# Reading a Nanobody Interface, One Replacement at a Time

The target is 2-amino-4-hydroxy-6-hydroxymethyldihydropteridine pyrophosphokinase from Gammaproteobacteria.

Target sequence: MNLPNPHRTLISVGSNIEPEKNIAQAHEILATEENLIRAATAIKTVPVGYQNQPDFLNTAFLVETASDMETFNAYLKSVEIRIGRVKGPTKSGPRVIDLDIIIWDGVIVHEDYPDKSYVSTPIDELLATLPTDRAEQVT

Starting binder, a nanobody, with both chains numbered sequentially as shown: EVQLVESGGGVVQPGGSLRLSCVASRITVRNYIMAWYRQTPGNQRDWLATIFNTGSTAYADSVKGRFTVSRDNAKNTVYLQMNSLRPEDTALYYCRDLIRNYWGQGTLVTVSS

Computed backbone of the complex, before any changes:
């Protein structure tokens, strides 16, 4: 059985406003609307010495998509908006979720990788799960 | 291969309680992100609750305050404690490993008088 050759992308996922709920919603949306293959374990980042900053949760998703990178990026931004408008007009304001393409078809496309540990730690966890050396059969 | 086996479903009266179990193999639930879903015939599976590897949890609004997700690392098991059950909670309940995207086979809960 031969499927189309989808694009494989690793996206960074982060939230500091109701992060458990917003990340769970992002996972559900992507698992329903795209081919979400795997998620990384979550990491918690607590600002040292400062009590007025909310906790962050960071993870990463491995997704296969038929969309090109520009279209998929626009899709991710639409998902951020949908989650940011979590409730109708009678509820509190929007909630923050960040969904960023980090690696696209094996190419690093975001400046935060590998230098930002909250990005690289989840992304590296996903990379460790991928086949490392299966040569491209077709180019 | 990850296997997830749900159990604990059954018939219960409205207002009653059940505890569902999801026993995992080949993963350590402490290190994973685990979730519960339910499905009624002809509908998509609905997300209910997630427990993160950090121990923190999130719930769908429809079950918040009535359902509690937890885990027992010694038994490699994730639980869904369901209280104040209603007829609309009648469904097939699934656990899911969100890291590798595996599903269990489901356990049936029927809430009827």
């Amino acid at each position: 059985m031969n499927l189309p050759n989808p694009h494989r992308t690793l996206i960074s996922v982060g939230s500091n406003i109701e992060p458990e709920k917003n990340i769970a919603q992002a996972h559900e949306i992507l698992a329903t609307e795209e081919n979400l293959i795997r998620a990384a374990t979550a990491i918690k980042t607590v600002p040292v010495g400062y009590q007025n900053q909310p906790d962050f949760l960071n993870t990463a998703f491995l997704v296969e998509t038929a969309s090109d990178m520009e279209t998929f990026n626009a899709y991710l931004k639409s998902v951020e908006i949908r989650i940011g408008r979590v409730k109708g007009p009678t509820k509190s304001g929007p909630r923050v979720i960040d969904l960023d393409i980090i690696i696209w078809d094996g190419v690093i496309v975001h400046e935060d990788y590998p230098d930002k540990s909250y990005v690289s730690t989840p992304i590296d966890e996903l990379l460790a799960t991928l086949p490392t050396d299966r040569a491209e059969q077709v180019t | 291969e990850v296997q997830l086996v749900e159990s604990g479903g059954g018939v219960v009266q409205p207002g009653g309680s059940l505890r569902l179990s999801c026993v995992a193999s080949r993963i350590t639930v402490r290190n994973y992100i685990m979730a519960w879903y339910r499905q009624t015939p002809g509908n998509q599976r609905d997300w209910l609750a997630t427990i993160f590897n950090t121990g923190s949890t999130a719930y769908a609004d429809s079950v918040k305050g009535r359902f509690t997700v937890s885990r027992d690392n010694a038994k490699n098991t994730v639980y869904l404690q369901m209280n104040s059950l209603r007829p609309e909670d009648t469904a097939l309940y699934y656990c899911r490993d969100l890291i590798r995207n595996y599903w269990g086979q489901g356990t049936l809960v029927t809430v009827s008088s």

Everything below is computed, structures and outcomes alike: a structure prediction model's scoring of the interface, not a laboratory assay, decides each answer.

## The helix glutamates, E20 and E28

Is binding to the target diminished in the S56A mutant, which changes a CDR2 residue of the binder?

Prediction: yes, plainly diminished, so the working design stays as it is. In the working design, the binder's S56 hydrogen-bonds to the target's E20 and rests against it. The mutant has no reliably placed interface to compare. A likely reason is that alanine has no hydroxyl, so its side chain cannot make that hydrogen bond.

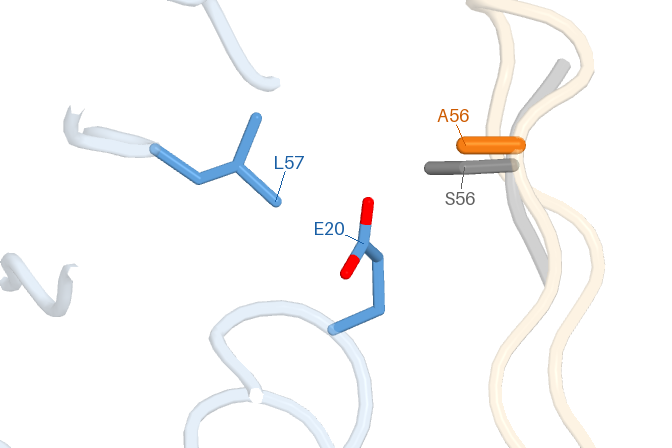
Close-up of S56A, with the old side chain in gray, the new one in orange, and the target's E20 and L57 in blue. These views use one predicted model apiece and draw its polar contacts as dashes; the text counts only contacts that most of the models share.

Classify the R96S mutant, altered in the binder's CDR3, as affinity-enhancing, affinity-reducing, or neutral toward the target.

Prediction: strongly affinity-reducing, and the replacement is dropped. R96 forms a salt bridge with the target's E28, on a helix. Serine is short and uncharged, so it cannot replace that attraction, which probably accounts for much of the fall. The mutant's own pose is too uncertain to read.

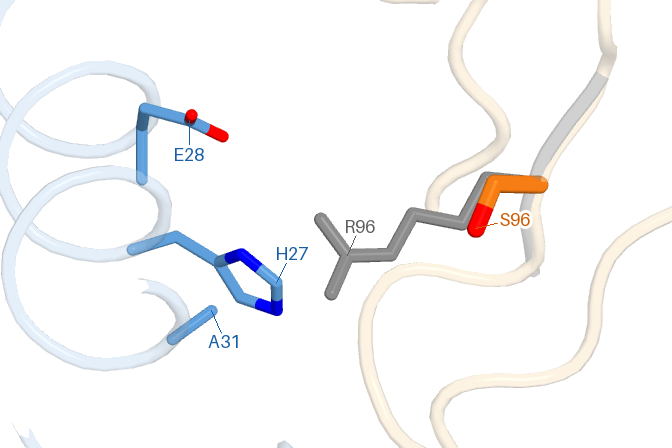
Close-up of R96S, laid onto the earlier design's pose, with the target's H27, E28 and A31.

Does the S56D mutant, at the same CDR2 position as S56A, enhance binding of the binder to the target?

Prediction: no, it reduces binding by a large margin, and S56 remains. The serine's partner is E20, which is acidic. Aspartate is acidic too, so the inference is that two negative charges now face each other where a hydrogen bond had been. Again, the model offers no dependable placement for the new side chain.

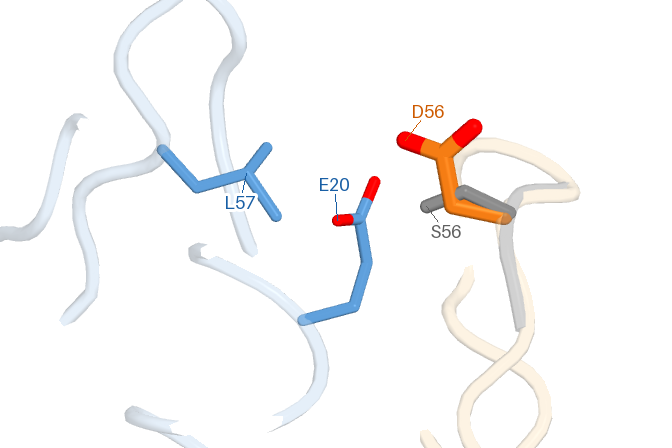
Close-up of S56D, laid onto the earlier design's pose, with the target's E20 and L57.

## The L57 strand and helix residue H27

Is binding to the target diminished in the T54I mutant, another change in CDR2?

Prediction: no; it is plainly enhanced, and T54I joins the working design. The binder's T54 makes only slight contact with the target's A42 and L57. I54 settles firmly against L57. Isoleucine is larger and more greasy than threonine, which plausibly suits a leucine neighbor.

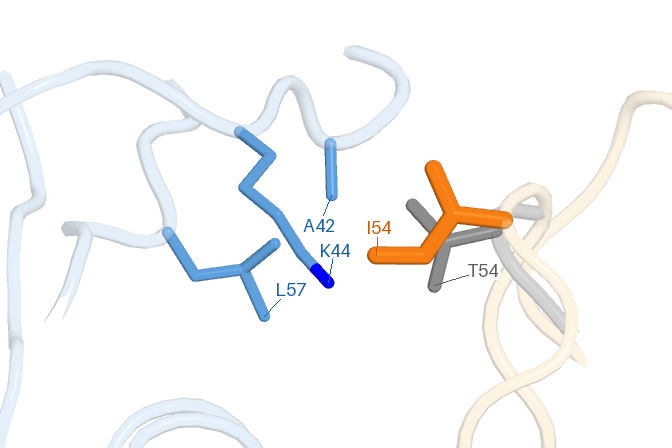
Close-up of T54I, with the target's A42, K44 and L57.

Classify the L98T mutant, in CDR3, as affinity-enhancing, affinity-reducing, or neutral toward the target.

Prediction: affinity-reducing, by a plain margin, so L98 stays. The listed contacts do not change: at either residue, the binder's backbone hydrogen-bonds to the target's H27 and the side chain lies against it. What differs is the side chain itself. Threonine is smaller and more polar, and may simply offer H27 less nonpolar surface.

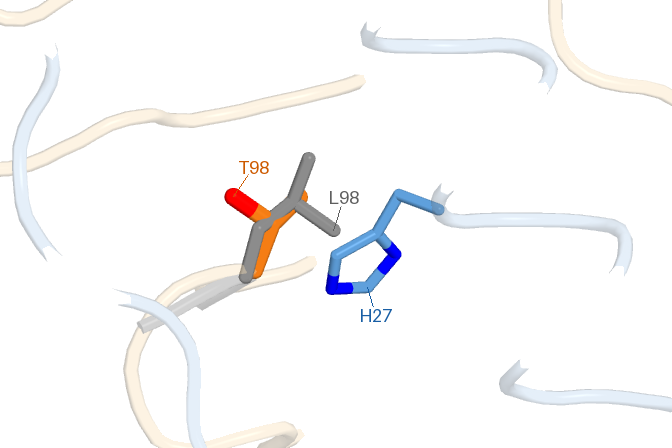
Close-up of L98T, with the target's H27.

## CDR2, CDR3 and CDR1 around the helix and loop

Does the Y59W + R96N mutant, with one replacement in CDR2 and one in CDR3, enhance binding of the binder to the target?

Prediction: no, it reduces binding heavily, and neither replacement is kept. Y59 only grazes the target's K21, while R96 holds the salt bridge with E28. Asparagine carries no charge, so losing that bridge is a reasonable suspect, in line with R96S. Still, the two replacements arrive together, the mutant's pose is unreliable, and the share due to Y59W is unknown.

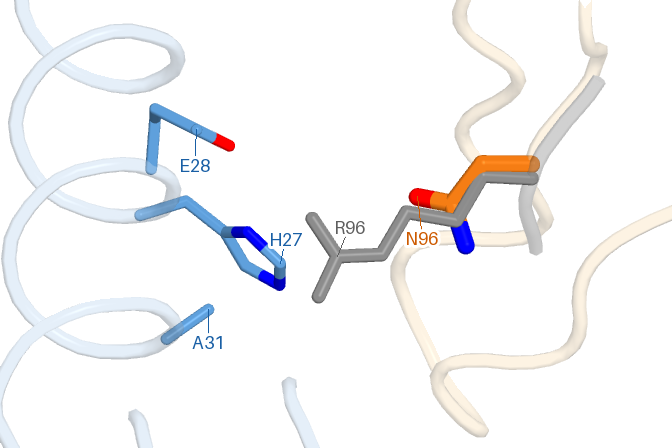
Close-up of the R96N replacement, with the target's H27, E28 and A31.

Is binding to the target diminished in the I33L mutant, a change in CDR1?

Prediction: yes, plainly diminished, and I33 stays. I33 lightly touches three target residues, A40, T41 and A42. L33 keeps only the light touch on A40. Leucine and isoleucine are equally greasy but differently branched, so a change in shape may be what costs contact here.

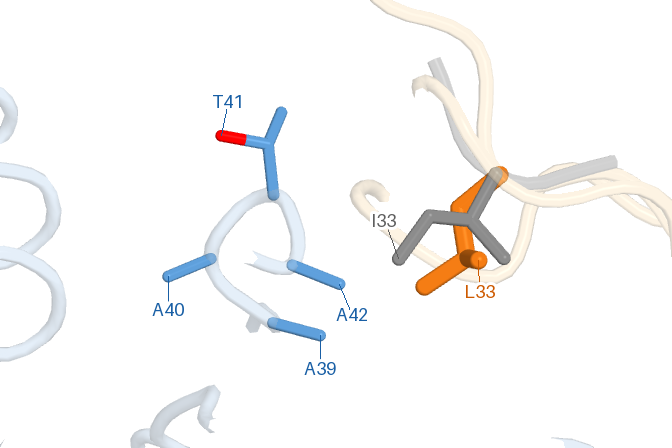
Close-up of I33L, with the target's A39, A40, T41 and A42.

## CDR3 along the L36 to A39 strand

Classify the N101F mutant, in CDR3, as affinity-enhancing, affinity-reducing, or neutral toward the target.

Prediction: strongly affinity-reducing, so the working design keeps N101. The side chain of N101 hydrogen-bonds to the backbone of the target's L36, on a strand. Phenylalanine is bulky and has no polar group in its side chain, so it cannot make that bond. No trustworthy pose shows where the ring would go.

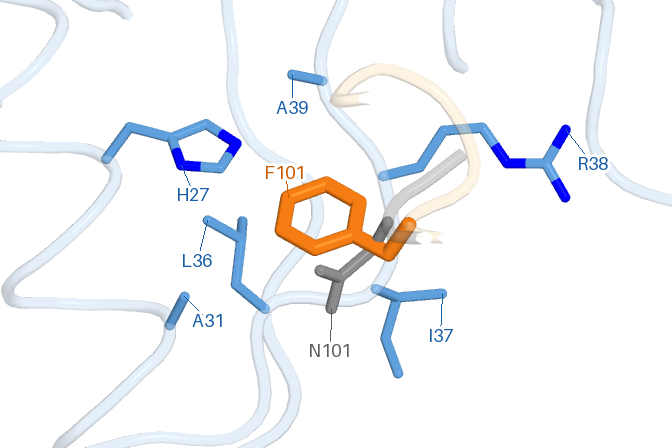
Close-up of N101F, with the target's H27, A31, L36, I37, R38 and A39.

Does the R96K + I99N mutant, with both replacements in CDR3, enhance binding of the binder to the target?

Prediction: yes, it enhances binding, and by a large margin; both replacements enter the working design. K96 keeps the salt bridge with the target's E28, as expected when one positive charge replaces another. At position 99, the backbone-to-backbone hydrogen bond with A39 survives. I99's packing against T41 is gone, but the N99 side chain adds hydrogen bonds to the backbone of A39 and A40. A polar side chain may suit this stretch, though the pair was tested only together and the gain cannot be divided between them.

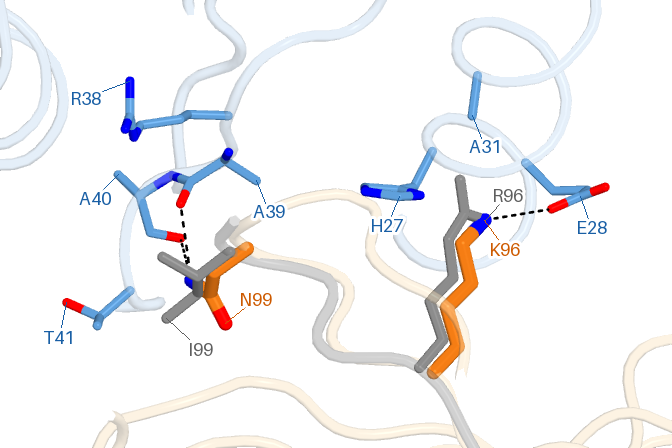
Close-up of R96K and I99N, with the target's H27, E28, A31, R38, A39, A40 and T41.

## Where CDR2 and CDR3 meet strand, loop and helix

Is binding to the target diminished in the N53R + L98Y mutant, which changes CDR2 and CDR3 at once?

Prediction: yes, greatly diminished, and both replacements are set aside. N53 sits against the target's T41 and A42, and its side chain hydrogen-bonds to the A42 backbone. L98 covers H27 and also bonds to it through the binder's backbone. Both new side chains are larger, so crowding is possible, but without a dependable pose or single mutants, neither can be singled out.

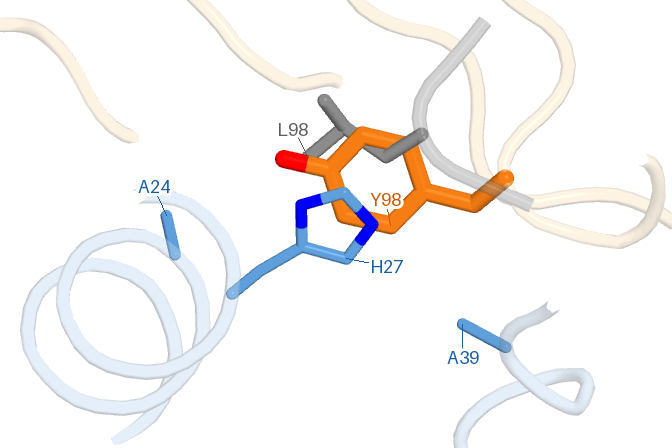
Close-up of the L98Y replacement, with the target's A24, H27 and A39.

Classify the F52L mutant, in CDR2, as affinity-enhancing, affinity-reducing, or neutral toward the target.

Prediction: strongly affinity-reducing, so F52 stays. The phenylalanine reaches four target residues: E20, I23, A42 and L57. L52 keeps E20 and L57 but loses I23 and A42, and the neighboring I54 loses its contact with L57. Leucine is smaller and lacks the aromatic ring, so it probably fills this patch less well.

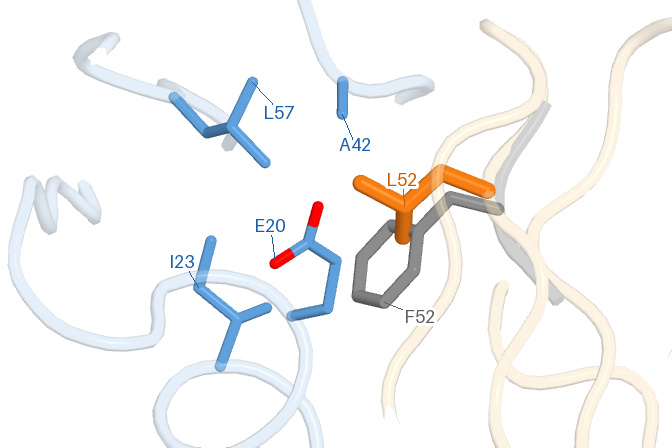
Close-up of F52L, with the target's E20, I23, A42 and L57.

Does the N101Q mutant, at the CDR3 position already tried as phenylalanine, enhance binding of the binder to the target?

Prediction: yes, it plainly enhances binding, and Q101 enters the working design. The hydrogen bond to the L36 backbone is exchanged for one to the target's H27, and Q101 also packs against L36. Elsewhere, the binder's W47 gains contact with E28, while F52 lets go of A42 and L98 loses its backbone bond to H27. Glutamine is longer than asparagine but still polar, which may let it touch L36 and bond to H27 together.

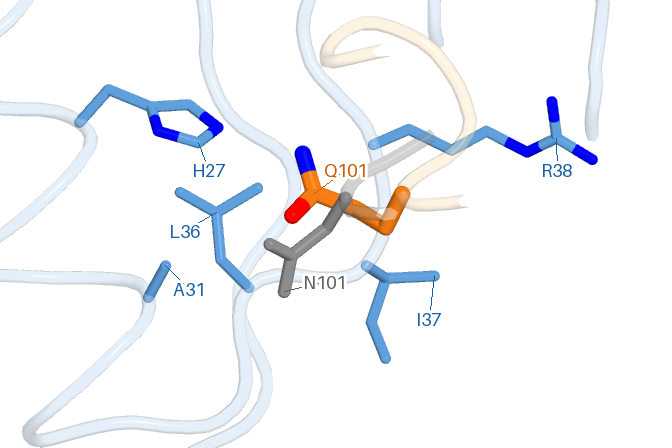
Close-up of N101Q, with the target's H27, A31, L36, I37 and R38.

Is binding to the target diminished in the S56F mutant, back in CDR2?

Prediction: yes, plainly diminished, and S56 is retained. The serine's hydrogen bond to E20 disappears along with its packing there, and F56 leans on the target's L57 instead. The new greasy contact evidently does not make up for the old one, perhaps because a phenylalanine side chain cannot hydrogen-bond to the glutamate.

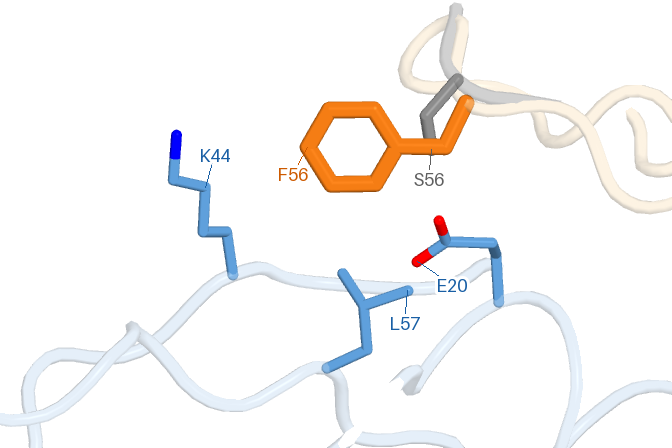
Close-up of S56F, with the target's E20, K44 and L57.

Classify the N53S mutant, in CDR2, as affinity-enhancing, affinity-reducing, or neutral toward the target.

Prediction: strongly affinity-reducing, so N53 remains. S53 still hydrogen-bonds to the A42 backbone and still meets T41, but its packing on A42 is lost, as is N99's side-chain bond to the A40 backbone. Serine's smaller size may explain the lost packing. These modest changes do not fully explain so large a drop.

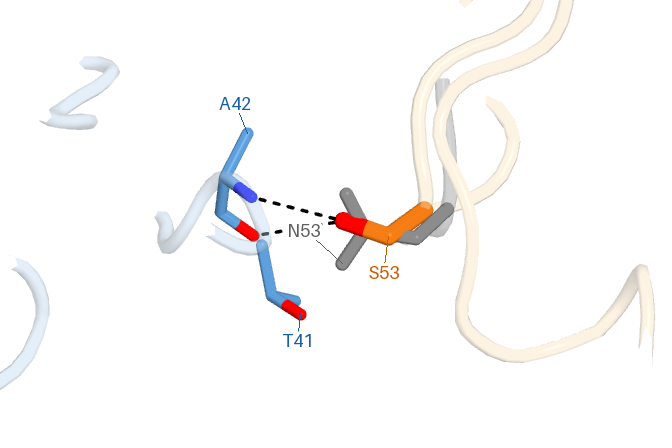
Close-up of N53S, with the target's T41 and A42.

## CDR3 and CDR1 at the A40 and T41 loop

Does the N99T mutant, in CDR3, enhance binding of the binder to the target?

Prediction: no, binding is essentially unaltered, and the working design keeps N99. T99 retains the backbone-to-backbone hydrogen bond with the target's A39 but loses the side-chain bonds to the backbone of A39 and A40. Those extra bonds therefore look dispensable here. Threonine is also polar, which may be enough at this position.

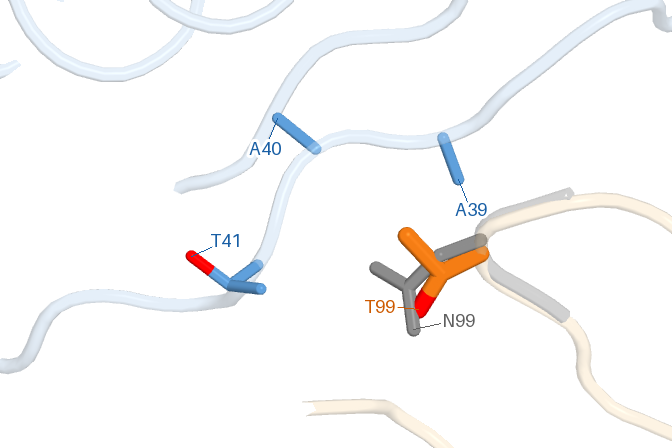
Close-up of N99T, with the target's A39, A40 and T41.

Is binding to the target diminished in the I33L mutant, the earlier CDR1 replacement now made in the current working design?

Prediction: no, it is undiminished, at about the same level, and I33 is kept. In this context both isoleucine and leucine pack against the target's T41. N99 loses its side-chain bond to the A40 backbone, a loss that also came without penalty in N99T. The similar size and greasiness of the two residues fits a neutral result, and the contrast with the earlier trial shows that the surroundings matter.

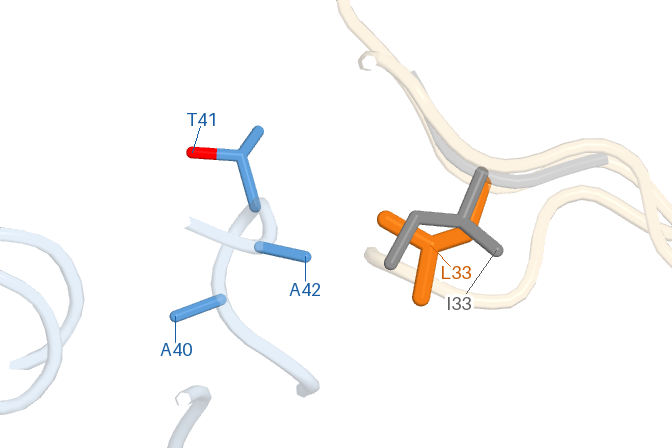
Close-up of I33L in the later working design, with the target's A40, T41 and A42.

Classify the N31S mutant, also in CDR1, as affinity-enhancing, affinity-reducing, or neutral toward the target.

Prediction: neutral, so nothing changes in the working design. Both N31 and S31 make only marginal contact with the target's T41. With so little contact to lose, a swap between two small polar residues would be expected to matter little.

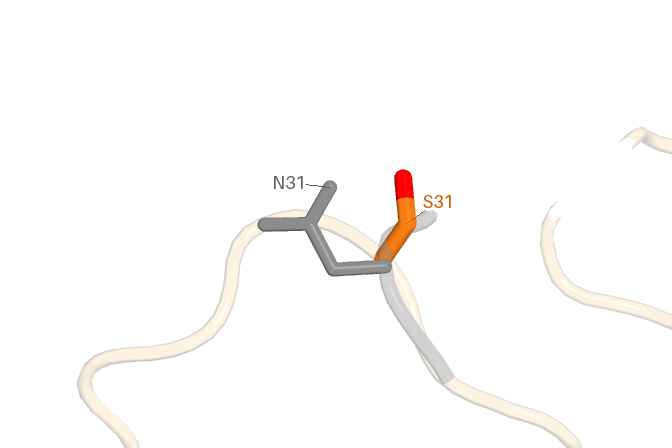
Close-up of N31S, where no target residue is close enough to be drawn.

## The design that emerges

The best design carries T54I, R96K, I99N and N101Q, and is predicted to bind far better than the starting binder, with a confidently modelled interface.

Best design: EVQLVESGGGVVQPGGSLRLSCVASRITVRNYIMAWYRQTPGNQRDWLATIFNIGSTAYADSVKGRFTVSRDNAKNTVYLQMNSLRPEDTALYYCKDLNRQYWGQGTLVTVSS

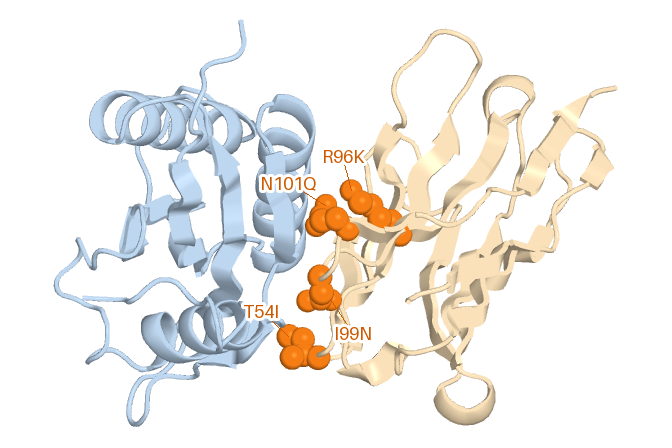
The whole final complex, with the target in pale blue, the binder in pale orange, and the side chains that differ from the start as orange spheres.

## What this target wants from a binder

In CDR2, the predictions favor a small hydroxyl side chain at position 56, facing E20; alanine, aspartate and phenylalanine all fare worse. They favor the broad aromatic ring of F52 over leucine, a greasy residue at 54 against L57, and asparagine at 53 beside T41 and A42. Serine at 53 does badly even with its hydrogen bond intact; arginine was tried only alongside L98Y.

In CDR3, a positive charge at 96 looks wise opposite E28. Serine there does badly, and asparagine falls in a paired mutant, while lysine belongs to a successful pair. The salt bridge is not among the final design's listed contacts, however, so its role there is less certain. Position 98 favors leucine over threonine beside H27. Position 99 accepts asparagine or threonine, both polar, next to A39. Position 101 favors a polar side chain, with glutamine ahead of asparagine and phenylalanine far behind.

In CDR1, positions 31 and 33 are more forgiving in the final setting, though I33L was costly earlier.

The things to avoid are acidic groups near E20, loss of positive charge near E28, and trimming the side chains that cover A42 and L57. One question stays open: the binder's R100 lies close to the target's R38, a pairing of like charges that no mutant here tests.